# Mutational analysis of a nanobody designed against PAX-interacting protein 1

Target, from *Lepeophtheirus salmonis* PAX-interacting protein 1: MYLILQGKTFYITPETPPSWKKIKSIVELAGGEVENNRRKDLKQIKELNKPGCDPQYIIITCEPDLHLVTDVLKAKIGVYNAEFVLSAVMKNKMDFDLSRSITTV

Starting nanobody (VHH): QVQLQESGGGLVQAGGSLRLSCAASGRTSGIAMMGWYRQAPGKERELVATITSGGVTKYADSVRGRFTIARDNAKNTVYLQMNSLNPEDTAVYYCNAVQKRGGRYTLNGYWGQGTQVTVSS

The site combined helical and loop surfaces. Binder Tyr105, in CDR3, lay against target Thr61, Cys62, Leu66 and Val79 to Asn81, while binder Gly103 and Tyr105 formed backbone hydrogen bonds with target Asn81 and Val79, respectively. CDR1 and CDR2 met target Glu63, Leu66 and His67.

All structures and binding outcomes were computed rather than measured. Numbering is sequential along each chain, not by antibody convention. Each design was made from, and compared with, the best so far, termed the template.

## Design 1: M33N, Y105T, T106I

When introduced into the binder, M33N, Y105T and T106I severely impaired predicted binding. No reliable pose emerged. Binder Met33 had covered target Leu66 and His67, and Tyr105 had contacted both helix and loop, so smaller polar replacements plausibly removed important packing.

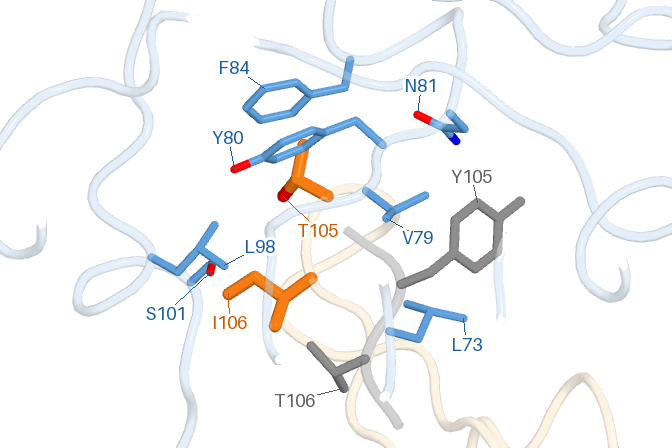
Y105T and T106I overlaid on the template pose near target Leu73, Val79 and Tyr80, with old side chains gray, new ones orange and target residues blue. Here and below, any dashes link polar atoms that lie close in one sampled model; some don't hold up in repeat predictions, and the text doesn't count them.

## Design 2: A32P, L107S, N108D

Together, A32P, L107S and N108D appeared beneficial to modelled binding and were carried forward. Binder Asp108 formed a new salt bridge with target Lys76, and framework Arg45 gained a backbone hydrogen bond to target Lys74. These gains may have outweighed the packing against target Leu73 and Lys74 largely lost with Leu107. Binder Pro32 stayed against target Glu63.

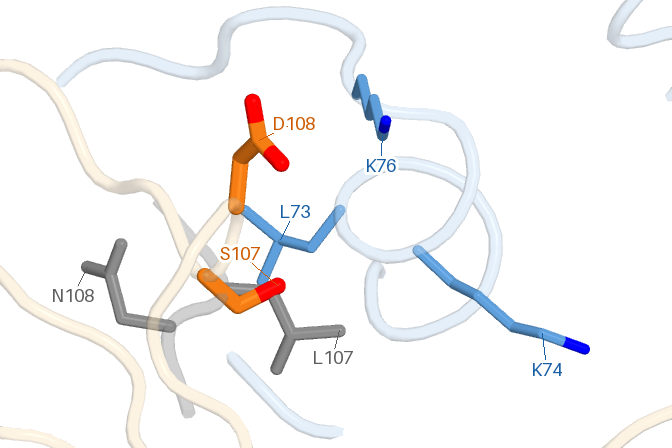
L107S and N108D with target Leu73, Lys74 and Lys76.

## Design 3: S53H, Y105L, D108T

For predicted binding, S53H, Y105L and D108T were strongly detrimental. The binder could not be placed with confidence. It had lost the serine that hydrogen-bonded target Glu63, its central aromatic ring and the charge paired with target Lys76, any of which could have mattered.

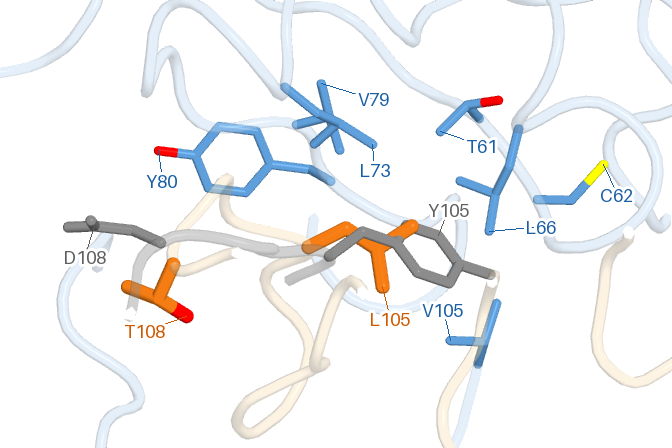
Y105L and D108T with target Leu66, Val79 and Tyr80.

## Design 4: K58H, G103Y, G109D

Placed in the template, K58H, G103Y and G109D seemed favorable to computed binding and were retained. Binder Tyr103 kept the backbone bond to target Asn81, added packing against Asn81, Glu83, Phe84 and Ser87, and hydrogen-bonded Ser87. Covering surface beyond glycine's reach probably helped, although the mutation was not isolated. Binder His58 remained against target His67, while binder Asp109 had no stable partner and Asp108 lost its salt bridge.

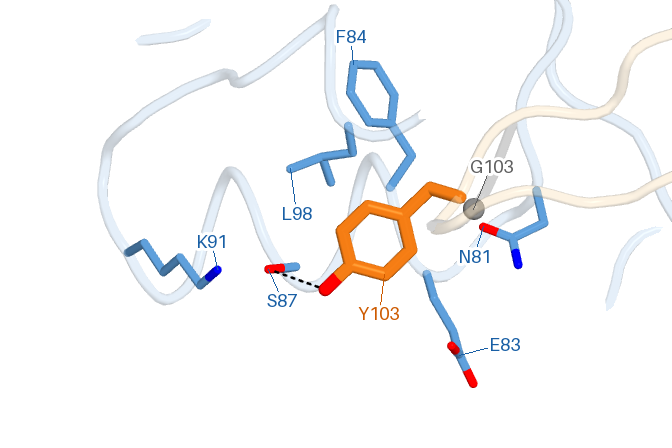
G103Y with target Asn81, Glu83, Phe84 and Ser87.

## Design 5: P32A, H58K, S107E, D108N

Introducing P32A, H58K, S107E and D108N left predicted affinity essentially unchanged, and the template was kept. Binder Ala32 and Lys58 preserved the contacts with target Glu63 and His67, and binder Glu107 rested on target Leu73. Asp108 had already disengaged, which may explain why replacing it was tolerated.

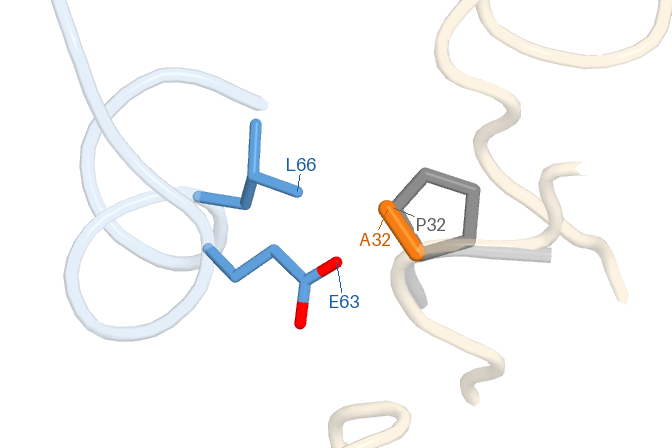
P32A with target Glu63 and Leu66.

## Design 6: T52W, K100Q, D109Q

Benchmarked against the template, the T52W, K100Q, D109Q variant ranked far lower for predicted binding. It gave no dependable pose, which the original residues' marginal contacts did not explain. Tryptophan may have been too bulky where binder Thr52 grazed target Glu63.

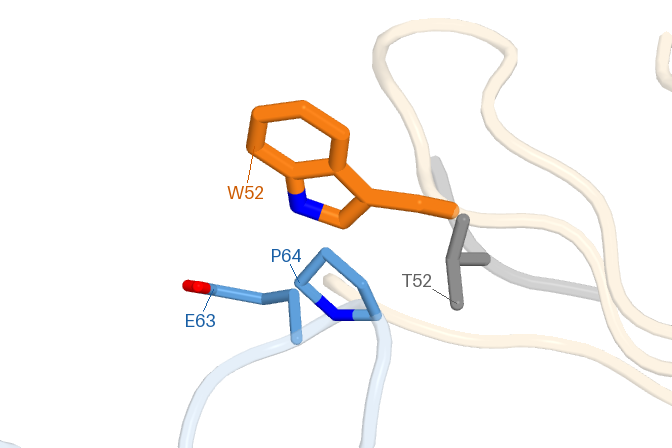
T52W with target Glu63 and Pro64.

## Design 7: P32M, M33F, T50K

In this binder, P32M, M33F and T50K greatly impaired modelled binding. The pose became uncertain. All three mutations enlarged side chains facing target Glu63, Leu66 or His67, suggesting limited room against that helix.

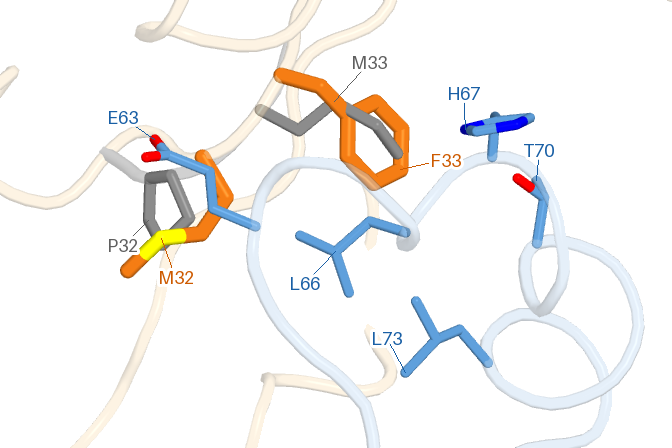
M33F and P32M with target Glu63, Leu66 and His67.

## Design 8: S53K, G54T, S107K

S53K, G54T and S107K appeared detrimental to predicted binding. Binder Lys53 replaced a hydrogen bond to target Glu63 with a salt bridge, and binder Lys107 lay along target Leu73 and Lys74. These contacts did not account for the decline, though repulsion between Lys107 and target Lys74 was possible.

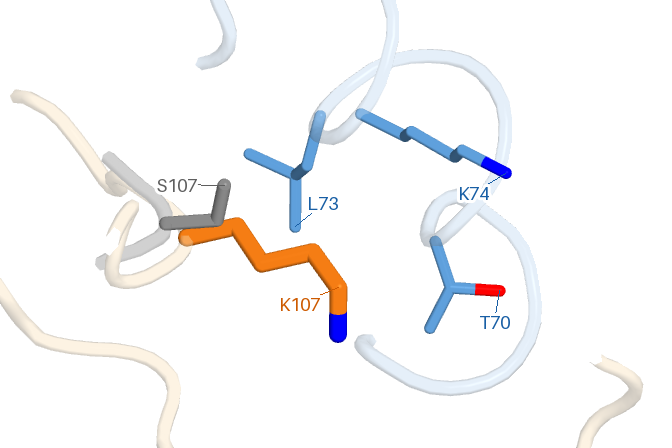
S107K with target Thr70, Leu73 and Lys74.

## Design 9: G102Y, R104L, Y105M

For computed binding, G102Y, R104L and Y105M were highly detrimental. No convincing complex was obtained. Flexible methionine may have failed to reproduce the broad, flat packing of binder Tyr105, and replacing Gly102 may have strained CDR3.

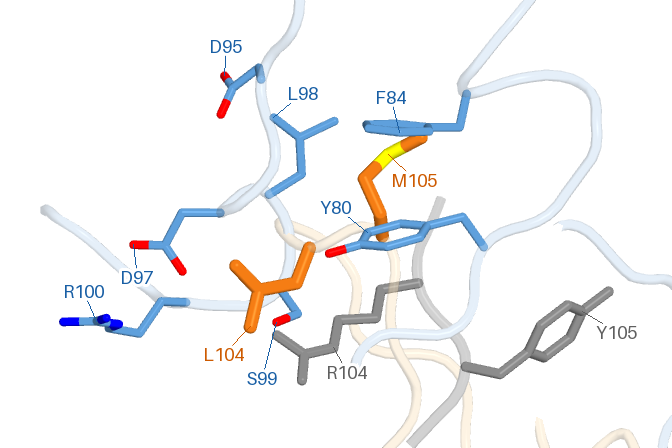
Y105M and R104L overlaid on the template pose near target Tyr80, Phe84 and Leu98.

## Design 10: P32A, Q99L, K100R, S107M

In the template, P32A, Q99L, K100R and S107M seemed favorable to predicted binding, and all were carried forward. Binder Lys100 had only brushed target Asn81, whereas arginine formed a salt bridge with target Glu83. Binder Met107 spread across target Thr70, Leu73 and Lys74, whose nonpolar portions suit a long hydrophobic side chain. Binder Gly102 also gained a backbone hydrogen bond to target Asn81. Any of these could have contributed; binder Leu99 made no lasting contact.

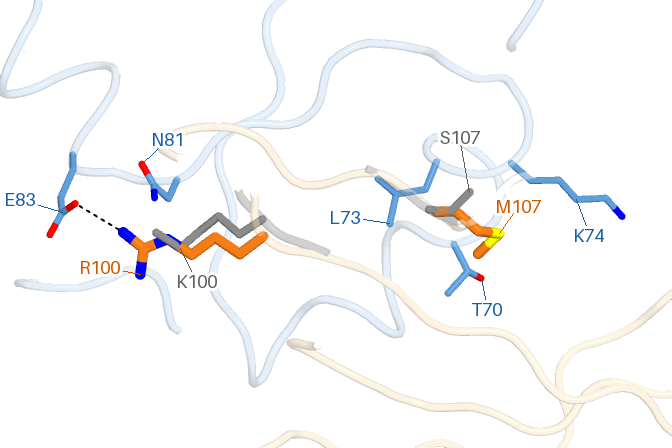
S107M and K100R with target Thr70, Leu73, Lys74 and Glu83.

## Design 11: A32F, Y103F, R104P

Introducing A32F, Y103F and R104P sharply decreased expected affinity. The binding mode was unresolved. Proline may have distorted the CDR3 stretch paired with the target backbone. Alternatively, Phe32 may have crowded target Glu63, and Phe103 lacked a hydroxyl to offer target Ser87.

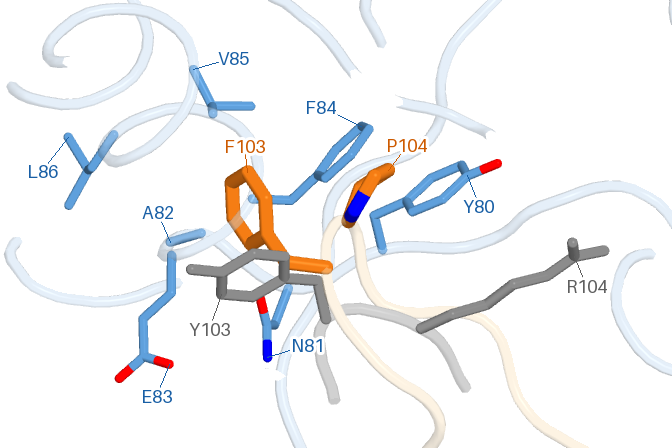
Y103F and R104P overlaid on the template pose near target Tyr80, Asn81 and Phe84.

## Design 12: G102H, Y103M, Y105H

Against the template, the G102H, Y103M, Y105H variant ranked much lower for modelled binding. No trustworthy pose was found. All three original residues had made backbone hydrogen bonds to target Val79 or Asn81, and losing both tyrosines probably weakened the surrounding packing.

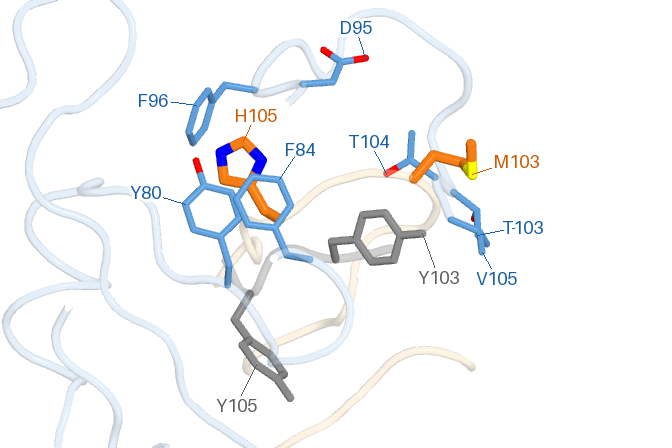
Y105H and Y103M overlaid on the template pose near target Tyr80 and Phe84.

## Design 13: T52N, H58S, R104Y

When introduced together, T52N, H58S and R104Y impaired predicted binding. Binder Asn52 hydrogen-bonded the backbone of target Glu63, Ser58 still touched target His67, and Tyr104 reached target Ile102 as well as Tyr80. The contacts, if anything more extensive, left the decline unexplained.

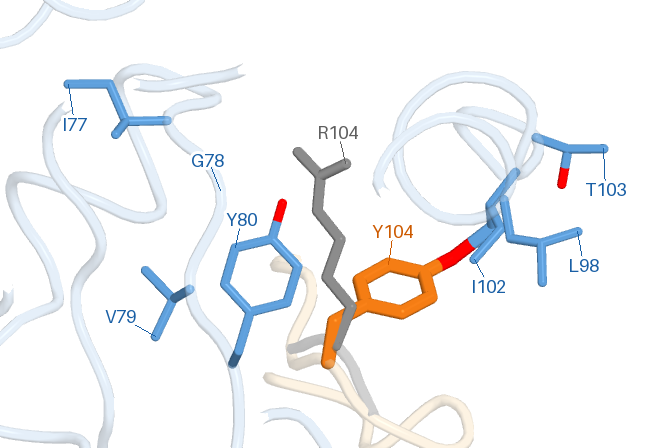
R104Y with target Tyr80, Leu98 and Ile102.

## Design 14: R100A, Y103N, Y105H

R100A, Y103N and Y105H appeared severely detrimental to computed binding. The complex could not be modelled reliably, consistent with removing both tyrosines and the charge that paired with target Glu83.

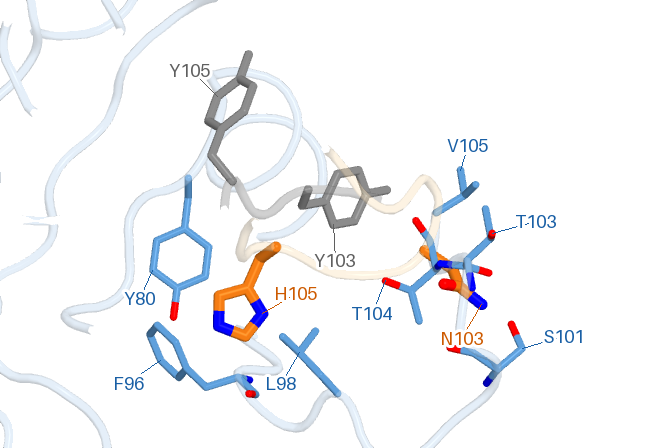
Y105H and Y103N overlaid on the template pose near target Tyr80 and Leu98.

## Design 15: H58K, R100K, M107Q, D108N

For predicted binding, H58K, R100K, M107Q and D108N were detrimental. Despite its charge, binder Lys100 did not maintain the salt bridge to target Glu83, suggesting that arginine's reach mattered. Binder Gln107 retained target Leu73 but not Thr70 or Lys74, and binder Gly102 lost its hydrogen bond. The contacts gained in design 10 were thus largely undone.

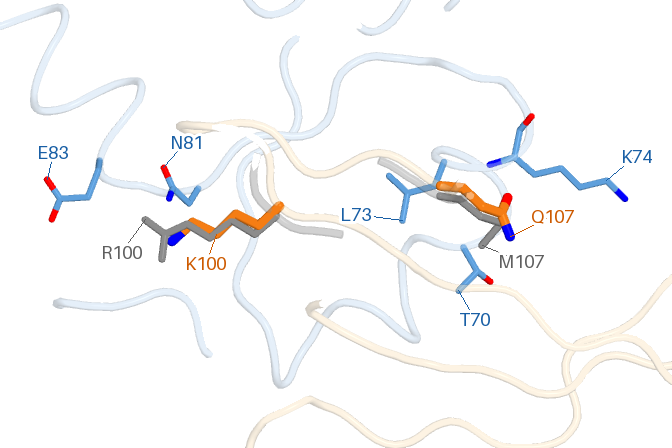
M107Q and R100K with target Thr70, Leu73, Lys74 and Glu83.

## Design 16: V98P, R104T, Y105F

Placed in the template, V98P, R104T and Y105F seemed very unfavorable to modelled binding. Binder Phe105 kept most of tyrosine's contacts, and Thr104 still met target Tyr80. Binder Pro98, Met33 and Tyr103 lost packing against target Leu66, His67 and Ser87, respectively. These losses were modest for so large a decline, but proline may have reshaped the base of CDR3.

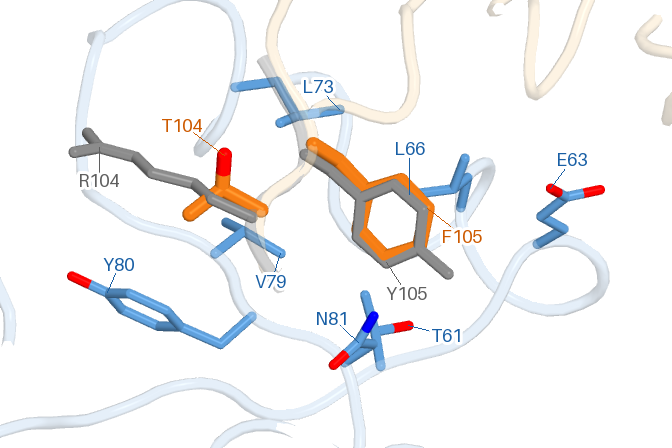
Y105F and R104T with target Leu66, Val79 and Tyr80.

## Design 17: V56P, Y105F, D109E

Introducing V56P, Y105F and D109E left predicted affinity about the same, and the template was kept. Binder Phe105 reproduced tyrosine's contacts, suggesting that the hydroxyl was dispensable and that Y105F alone did not explain design 16. Binder Glu109 preserved a salt bridge to target Lys76 that Asp109 made in this template. Binder Gly102 lost its hydrogen bond, and Tyr103 its packing against target Ser87, without evident net cost.

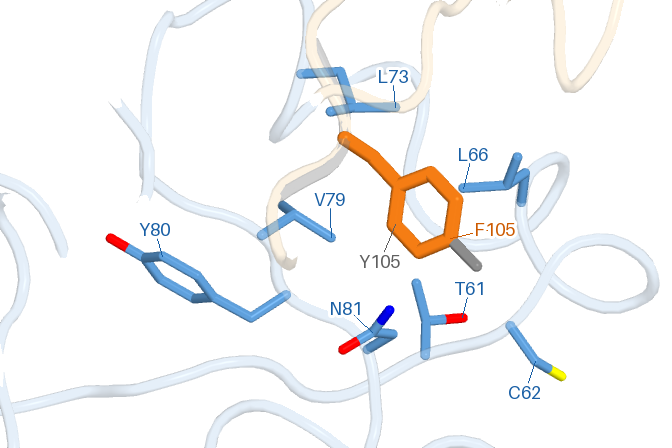
Y105F with target Thr61, Cys62, Leu66 and Val79.

## Final design and the preferences of the target

Design 10 was the best overall, with predicted binding far better than the start and a confidently modelled interface. It carried K58H, Q99L, K100R, G103Y, L107M, N108D and G109D.

Final sequence: QVQLQESGGGLVQAGGSLRLSCAASGRTSGIAMMGWYRQAPGKERELVATITSGGVTHYADSVRGRFTIARDNAKNTVYLQMNSLNPEDTAVYYCNAVLRRGYRYTMDDYWGQGTQVTVSS

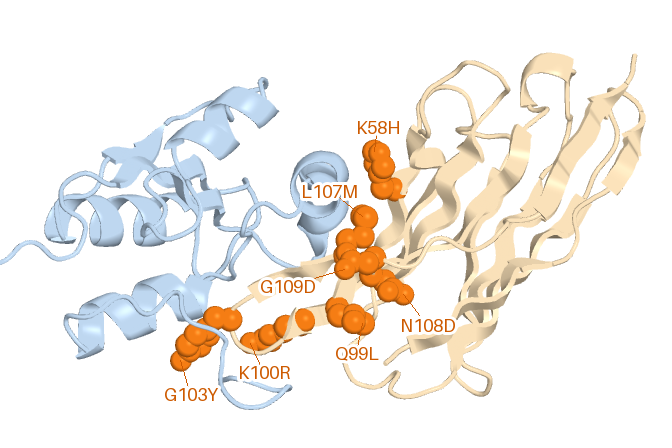
The final complex, with the target pale blue, the binder pale orange and side chains differing from the start as orange spheres.

Because mutations were always grouped, preferences at single positions remained inferences. The predictions favored a CDR3 paired with the backbone of target Val79 and Asn81 and anchored by two aromatic residues: tyrosine or phenylalanine at binder position 105, and tyrosine at 103 against target Phe84 and Ser87. Around this core they favored arginine at 100 for target Glu83, methionine at 107 for target Thr70, Leu73 and Lys74, and an acidic residue at 108 or 109 for target Lys76. Alanine or proline at binder position 32, with Met33 and Ser53, suited the helix bearing target Glu63.

The predictions disfavored designs with threonine, leucine, methionine or histidine at binder position 105, proline at 98 or 104, replacements for Gly102 or Arg104, lysine at 107, or added bulk at 32, 33, 50, 52 and 53. Extra contacts alone did not ensure better predicted binding.